Engineer: The target is diadenosine tetraphosphate (Ap4A) hydrolase: MSRCIFCDIKDNPDNIVVQNELAFAIYDKHPVSKGHILVIPKRHFDSFFEATEEEIVRLYQLINECKKIIDEQFKPSGYNVGVNVGYDAGQTVFHLHIHLIPRYKGDTTHPIGSGIRHIKD

The starting binder is a nanobody: QVQLVESGGGVVQPGRSLRLSCAASGFTLGYFNMGWYRQAPGKQRELVAYIQGGGGSTRYADSVKGRFTISRDNSKNTMYLQMNSLKPEDTAVYYCARIIRGLGPQDYWGQGTQVTVSS

Structure prediction before any mutation:
């Protein structure tokens, strides 16, 4: 009898930004950057690699709608889009969630072009 | 660019029906929570009907339950309000709205369409 925070949010939609038949989106409670969104399948499963093709299409459609919202509201200069799959990759909630992280000029001290390569260490 | 355009208002006798339309552009209407609001002269704008994104669960103000029906046609990117058994107290400007809940409250409103119910 596991409690899943994302399944609870699906059933109590006050925080849902957008949704379609198979997916929903929320603002991250602990954002990396202003406008950080999680895009989440309604079905409970852990891994990106367990998603059906239809689920991937529906997730992608919501990512694009969320990008439009964030572009208008916050005008970021870039995005990181990614998933953590498995404990050793940093997954702590075992219900798939895709991060959409807006990026802004000057928001990091790392070298240009080094974003995803720095997730280790 | 997000746009909402209401149409279908008019002057009708009590007991008659009207159907309002809200044509949306710049976003996928069926993904968002949407609502119909109304504002009578001298009164605050009030939510009369609400439809949830995705599954389409609906809610209604008590004053319109059983008489009004919110719906949408996602293939036309359009939302509707069917208003039956109209009463003089339904006289108002009606607005469709895109509703975003959570940390980023951006409500988008149409220009409004006048509904006048007069005996």

Where do they meet?

Analyst: Every structure and outcome here comes from computation, with no affinity measured. Numbering runs sequentially along each chain, without an antibody scheme. The binder's CDR1 lies against target strand residues V18 and Q19 and the helix carrying E65 and I69. CDR2 meets the target's P13 and Q19, while CDR3 reaches its D14, Y27, I69, E72 and Q73.

Engineer: Each mutant is built on and compared with the incumbent, the best design so far. What do the binder swaps T28N+G53D do?

Analyst: T28 hydrogen-bonds to target E65, and the G53 backbone to target Q19. Predicted affinity falls, and no reliable pose emerges. Aspartate may be unwelcome on this acidic surface, though changing T28 could also matter.

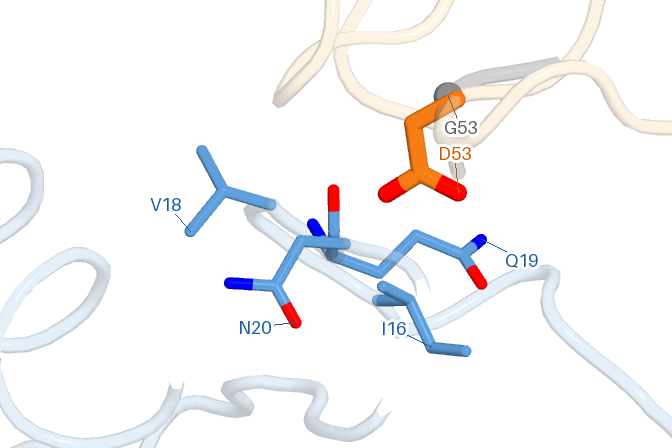
G53D overlaid on the starting pose near target V18 and Q19, with the old side chain gray, the new one orange and target residues blue. Throughout, dashed lines are the polar contacts of just the one model drawn; a bond that most other predictions lack is treated as absent in the text.

Engineer: What about Y31N+F32Y?

Analyst: Y31 pairs backbones with target Q19 and touches N20, Q61, L62 and E65, while F32 rests on target V18 and I69. Computed binding goes up, making this the incumbent. N31 keeps the pairing and adds a hydrogen bond to Q19's backbone. Y32 keeps the packing, and its hydroxyl bonds to E65. Elsewhere, binder N33 gains a bond to target P13, and Y50 and Q52 to target D14, while T28 and Q106 lose contacts. The new polar network probably outweighs those losses.

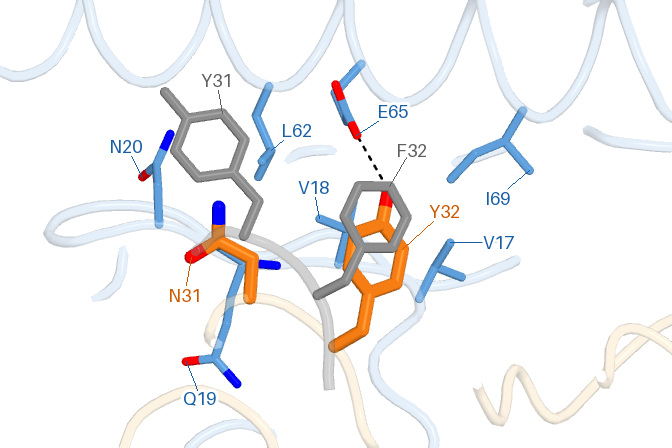
Y31N+F32Y beside target V18, Q19, E65 and I69.

Engineer: And G53A+R101F?

Analyst: G53 has its backbone bond to target Q19, and R101 grazes target D14, N15 and Y27. Predicted affinity is far lower, with no dependable pose. Removing a positive charge near D14 may hurt, but so may the added methyl.

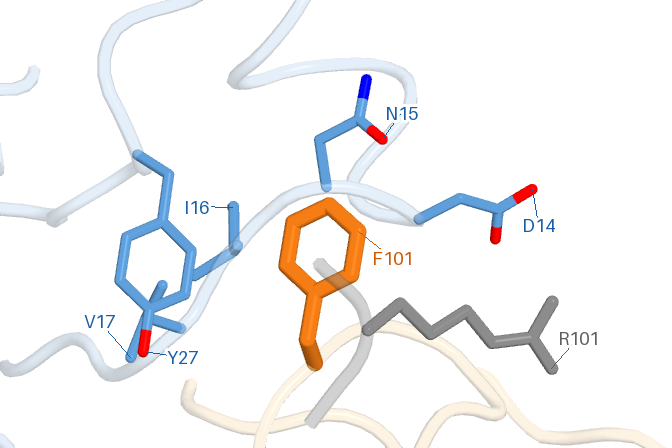
R101F near target D14, N15 and Y27.

Engineer: How does G53S+G54F+R101K fare?

Analyst: G53 and R101 sit as before, and G54 only brushes target Q19. Predicted affinity rises, and all three swaps carry forward. S53 hydrogen-bonds to Q19, F54 covers target Q19, N20 and E21, and K101 bonds to target N15. A small hydroxyl beside a broad ring plausibly fits this patch, though no swap can claim sole credit.

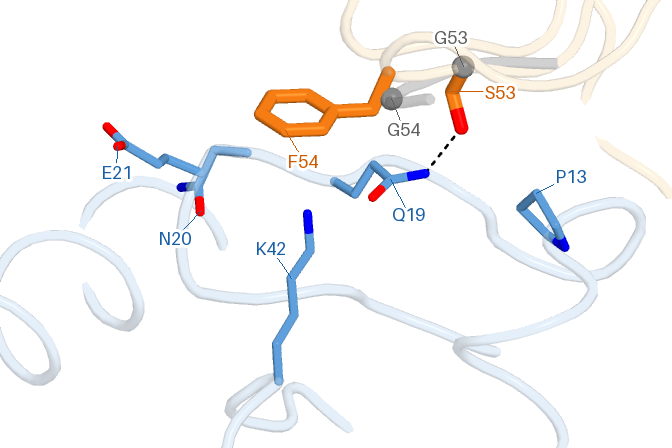
G53S+G54F beside target Q19, N20 and E21.

Engineer: What happens with N33V+Q52S?

Analyst: N33 bonds to the target backbone at P13, D14 and I16. Q52 lies against P13 and bonds to D14. Computed binding goes down sharply, leaving the pose uncertain. Valine's side chain cannot hydrogen-bond, and serine may be too short to reach.

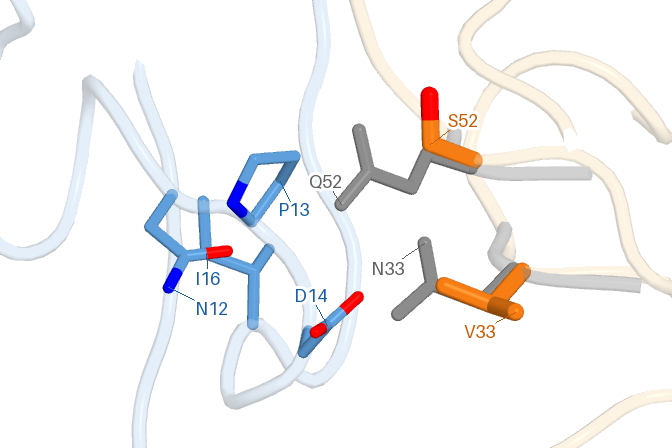
N33V+Q52S overlaid on the incumbent's pose near target P13, D14 and I16.

Engineer: And F27K+S53N?

Analyst: F27 skims target E65, while S53 bonds to target Q19. The pair is expected to reduce affinity greatly. Without a trustworthy pose, crowding at 53 and lost support for the CDR1 loop are only guesses.

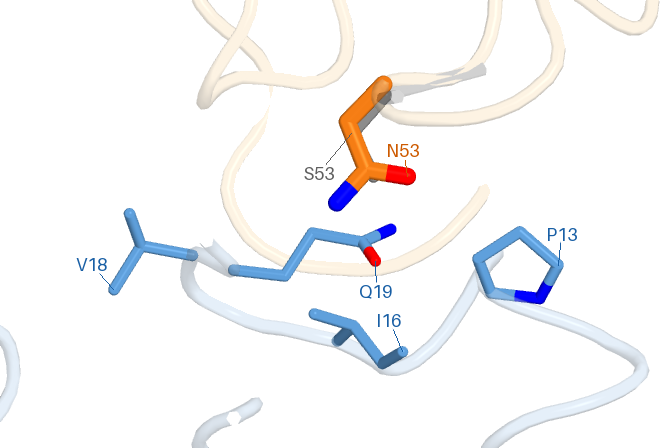
S53N overlaid on the incumbent's pose near target I16 and Q19.

Engineer: What does Q52E+F54G do?

Analyst: Q52 bonds to target D14, and F54 covers target Q19 through E21. Predicted affinity falls steeply, and the binder has no clear placement. Glutamate probably repels D14, while glycine gives up the ring's packing.

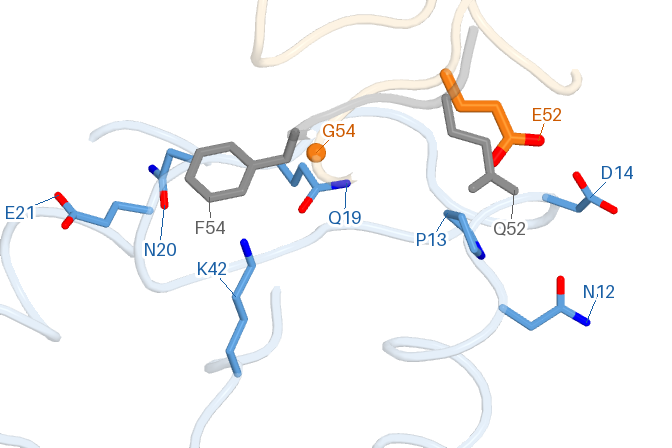
Q52E+F54G near target D14, Q19, N20 and E21.

Engineer: How about Y32F+Q52E?

Analyst: Y32 bonds to target E65, and Q52 to target D14. Predicted affinity is much lower, again without a reliable pose. Suspicion falls on the recurring Q52E, but phenylalanine also lacks the hydroxyl that reaches E65.

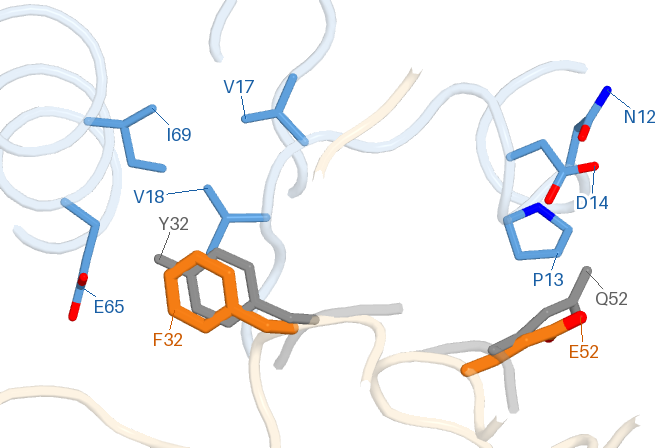
Y32F+Q52E near target D14, V18, E65 and I69.

Engineer: And N31D+L103G?

Analyst: N31 holds the backbone of target Q19, and L103 leans on target Y27, Q73 and F74. Computed binding goes far down, with the pose unresolved. Aspartate lacks asparagine's hydrogen-bond donor and glycine removes packing, so either could be responsible.

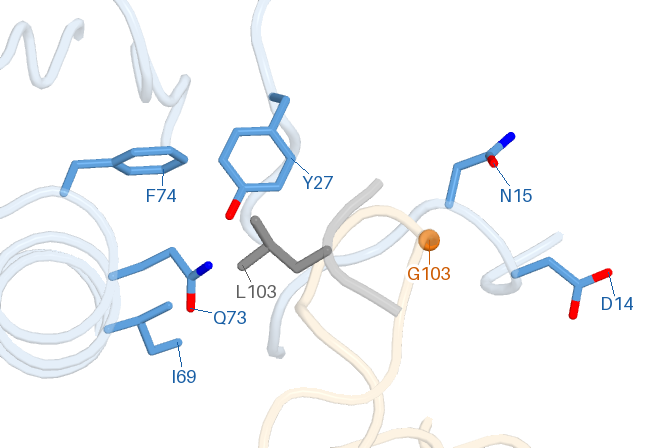
L103G overlaid on the incumbent's pose near target Y27, Q73 and F74.

Engineer: What comes of L103Q+P105L?

Analyst: L103 has those same contacts, while P105 has no consistent partner. Predicted affinity is higher, so this mutant becomes the incumbent. Q103 makes no lasting contact, and L105 just grazes target Q73. Binder K101 trades target N15 for Y27, G102 pairs backbones with target D14, and I100 leaves target I69. CDR3 may be settling differently, since the swapped side chains' own contacts don't explain the gain.

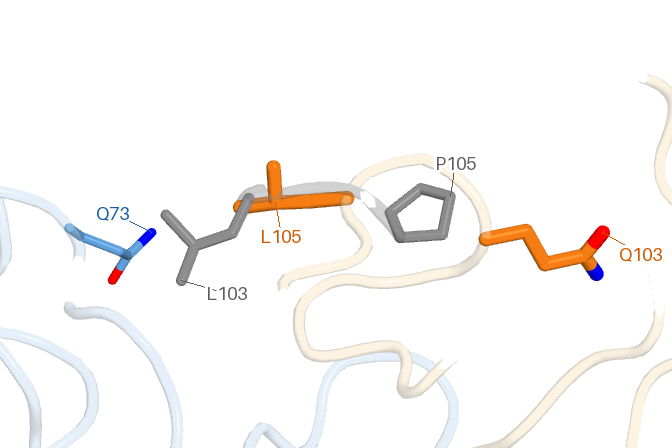
L103Q+P105L near target Q73, with the previous binder overlaid on the new pose.

Engineer: What about R59K?

Analyst: R59 forms a salt bridge with target D14. Predicted affinity is essentially unchanged, and the incumbent keeps arginine. K59 makes the same bridge, suggesting that either positive side chain serves.

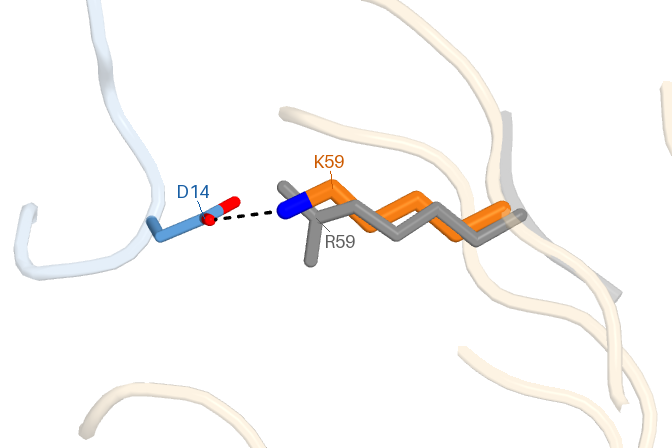
R59K beside target D14.

Engineer: And N31D+R59T?

Analyst: N31 bonds to the backbone of target Q19, and R59 pairs with target D14. Predicted affinity falls a long way, with no credible pose. Both swaps make the binder more negative against an acidic site, and threonine cannot form the salt bridge, which may explain the loss.

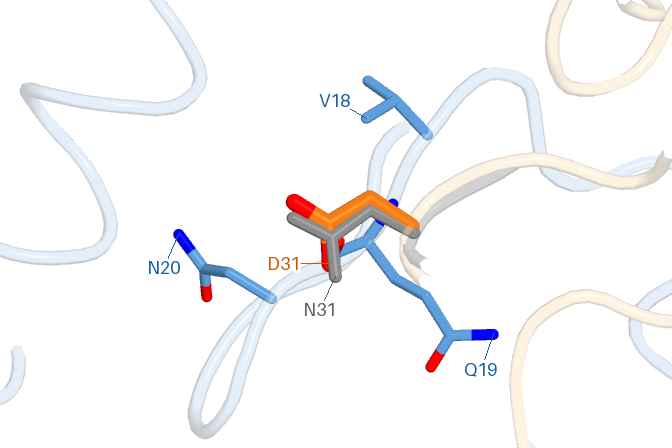
N31D overlaid on the incumbent's pose near target V18, Q19 and N20.

Engineer: How does N31Y+Q52L do?

Analyst: N31 grips target Q19, while Q52 contacts target P13 and D14. Computed binding goes down. Y31 retains the backbone pairing and bonds to target E21, but lacks the extra bond to Q19. L52 touches P13 without bonding to D14, and binder N33 loses its bond to P13. The new contacts apparently cannot repay the lost hydrogen bonds.

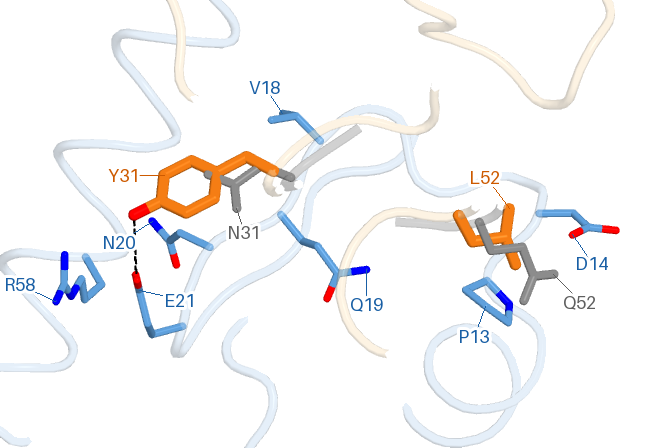
N31Y+Q52L beside target P13, D14, Q19 and E21.

Engineer: What happens with F54E+I100V?

Analyst: F54 lies over target Q19, N20 and E21, and I100 against target V17. These swaps are expected to reduce affinity severely, and no firm pose results. Glutamate may repel E21, while the shorter valine may pack less well.

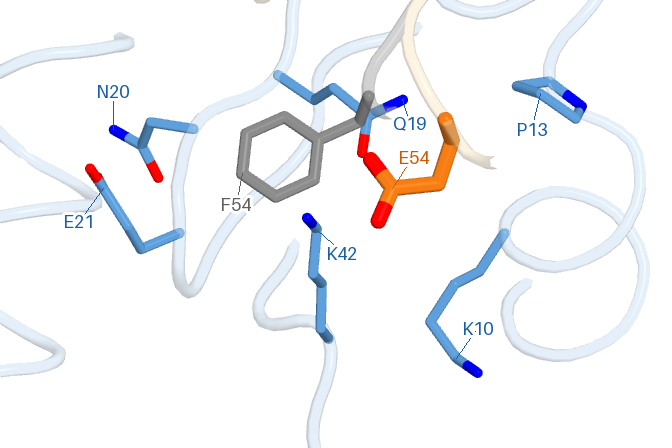
F54E overlaid on the incumbent's pose near target Q19, N20 and E21.

Engineer: And N31S+F54Y?

Analyst: Both old residues touch target Q19, with F54 extending across N20 and E21. Predicted affinity is lower. S31 preserves both hydrogen bonds but stops packing against Q19, and Y54 covers the same residues as before. The lost packing or the added hydroxyl could be the cost, but the contacts don't settle it.

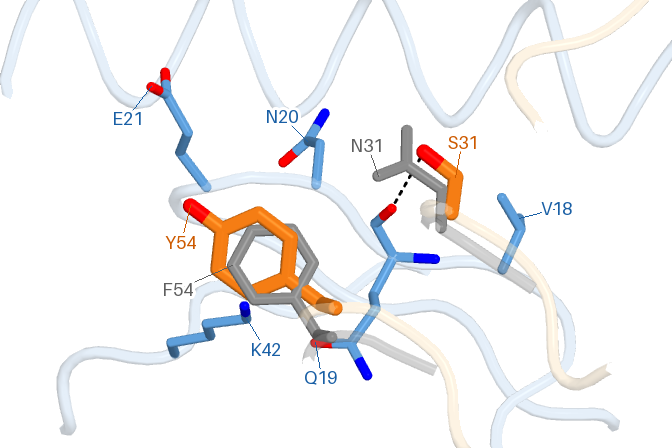
N31S+F54Y beside target Q19, N20 and E21.

Engineer: What does Y32E+R59K do?

Analyst: Y32 sits on target V18 and I69 and bonds to E65, while R59 bridges to target D14. Computed binding goes down heavily, and the pose is unclear. Since R59K alone is neutral, Y32E is the likely cause, putting an acid beside E65 and stripping the ring from a hydrophobic patch.

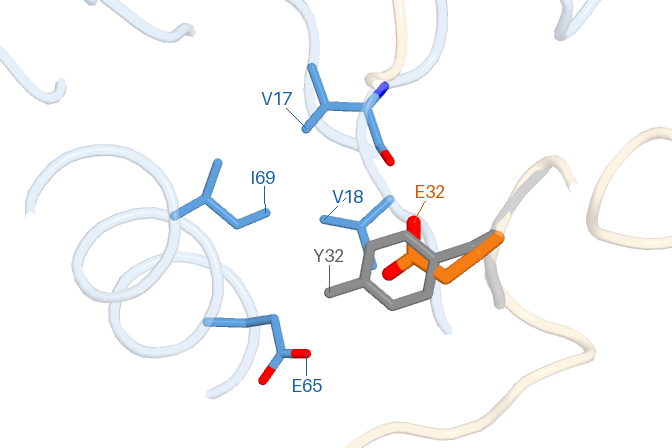
Y32E overlaid on the incumbent's pose near target V18, E65 and I69.

Engineer: How about Y108N?

Analyst: Y108 makes only glancing contact with target E72. The swap is expected to enhance affinity, and it joins the incumbent. N108 merely brushes target Q73, but the binder's I100 backbone now bonds to target Y27, and Q103 meets Y27 and bonds to the backbone of target D28. Binder K101 and G102 give up their contacts with Y27 and D14. The benefit seems indirect, perhaps because removing the ring lets CDR3 shift.

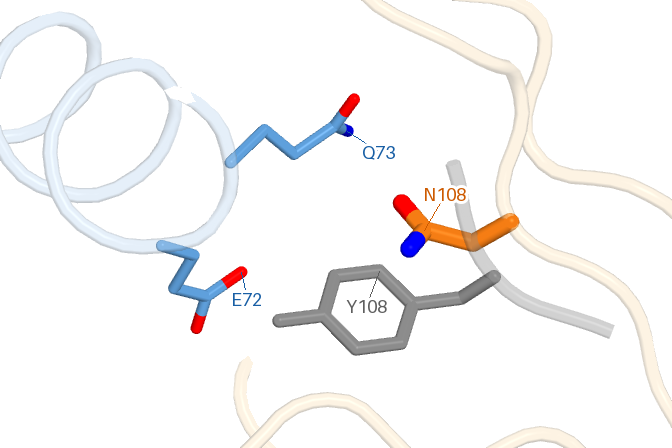
Y108N near target E72 and Q73.

Engineer: And N33V+Q52V?

Analyst: N33 bonds to the target backbone at P13 and I16, and Q52 to target D14. Predicted affinity is far lower. V33 scarcely reaches P13 and I16, and V52 keeps only the P13 packing. Binder S53 gains a backbone bond to target Q19, apparently too little to replace the bonds of two amides.

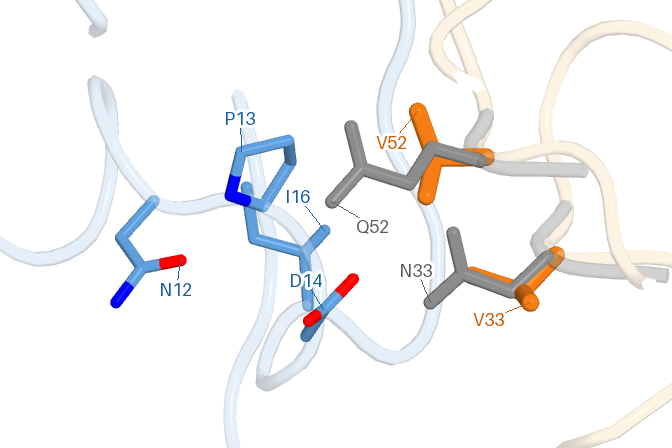
N33V+Q52V beside target P13, D14 and I16.

Engineer: What about S53Y?

Analyst: S53 nestles against target Q19 and hydrogen-bonds to it. Predicted affinity falls sharply, with no convincing pose. This swap stands alone, and tyrosine is probably too bulky for the space that serine fills.

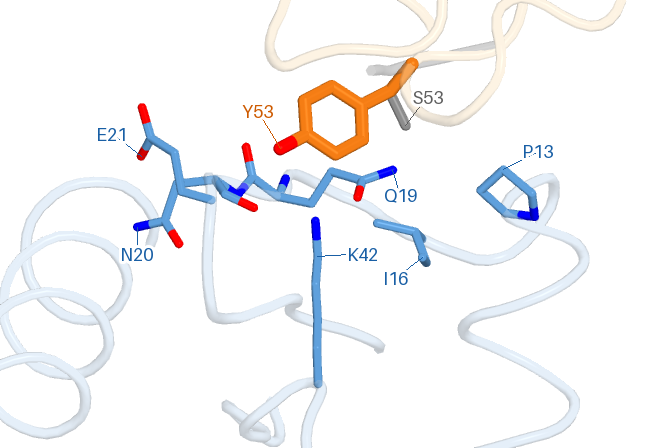
S53Y overlaid on the incumbent's pose near target P13, I16 and Q19.

Engineer: Which design comes out best overall?

Analyst: The one carrying Y31N+F32Y+G53S+G54F+R101K+L103Q+P105L+Y108N: QVQLVESGGGVVQPGRSLRLSCAASGFTLGNYNMGWYRQAPGKQRELVAYIQSFGGSTRYADSVKGRFTISRDNSKNTMYLQMNSLKPEDTAVYYCARIIKGQGLQDNWGQGTQVTVSS

Its predicted affinity is far higher than the starting binder's, and its interface is modelled with confidence.

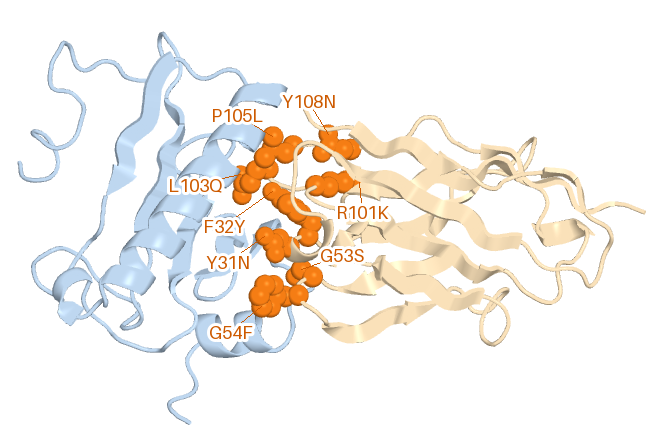
The final complex, with the target pale blue, the binder pale orange and side chains that differ from the start as orange spheres.

Engineer: So what does this target want from a binder?

Analyst: Around target Q19, the predictions favor asparagine at binder position 31 to bond with the backbone, a small hydroxyl at 53 and phenylalanine at 54. Tyrosine at 32 suits a mixed patch, with its ring on target V18 and I69 and its hydroxyl at E65. The target loop around P13 and D14 calls for hydrogen-bonding side chains at binder 33, 50 and 52, plus a positive charge at 59.

CDR3 appears more adaptable. In the final model, I100 rests on target V17, Q103 on target Y27 and P31, and L105 among target Y27, I69, I70, Q73 and F74, with asparagine preferred to tyrosine at binder 108.

The predictions disfavor bulk at 53, nonpolar replacements for the amides at 33 and 52, and acids at 31, 32, 52, 53 or 54. Most of those swaps come paired with others, so the overall pattern is firmer than the verdict on any one of them.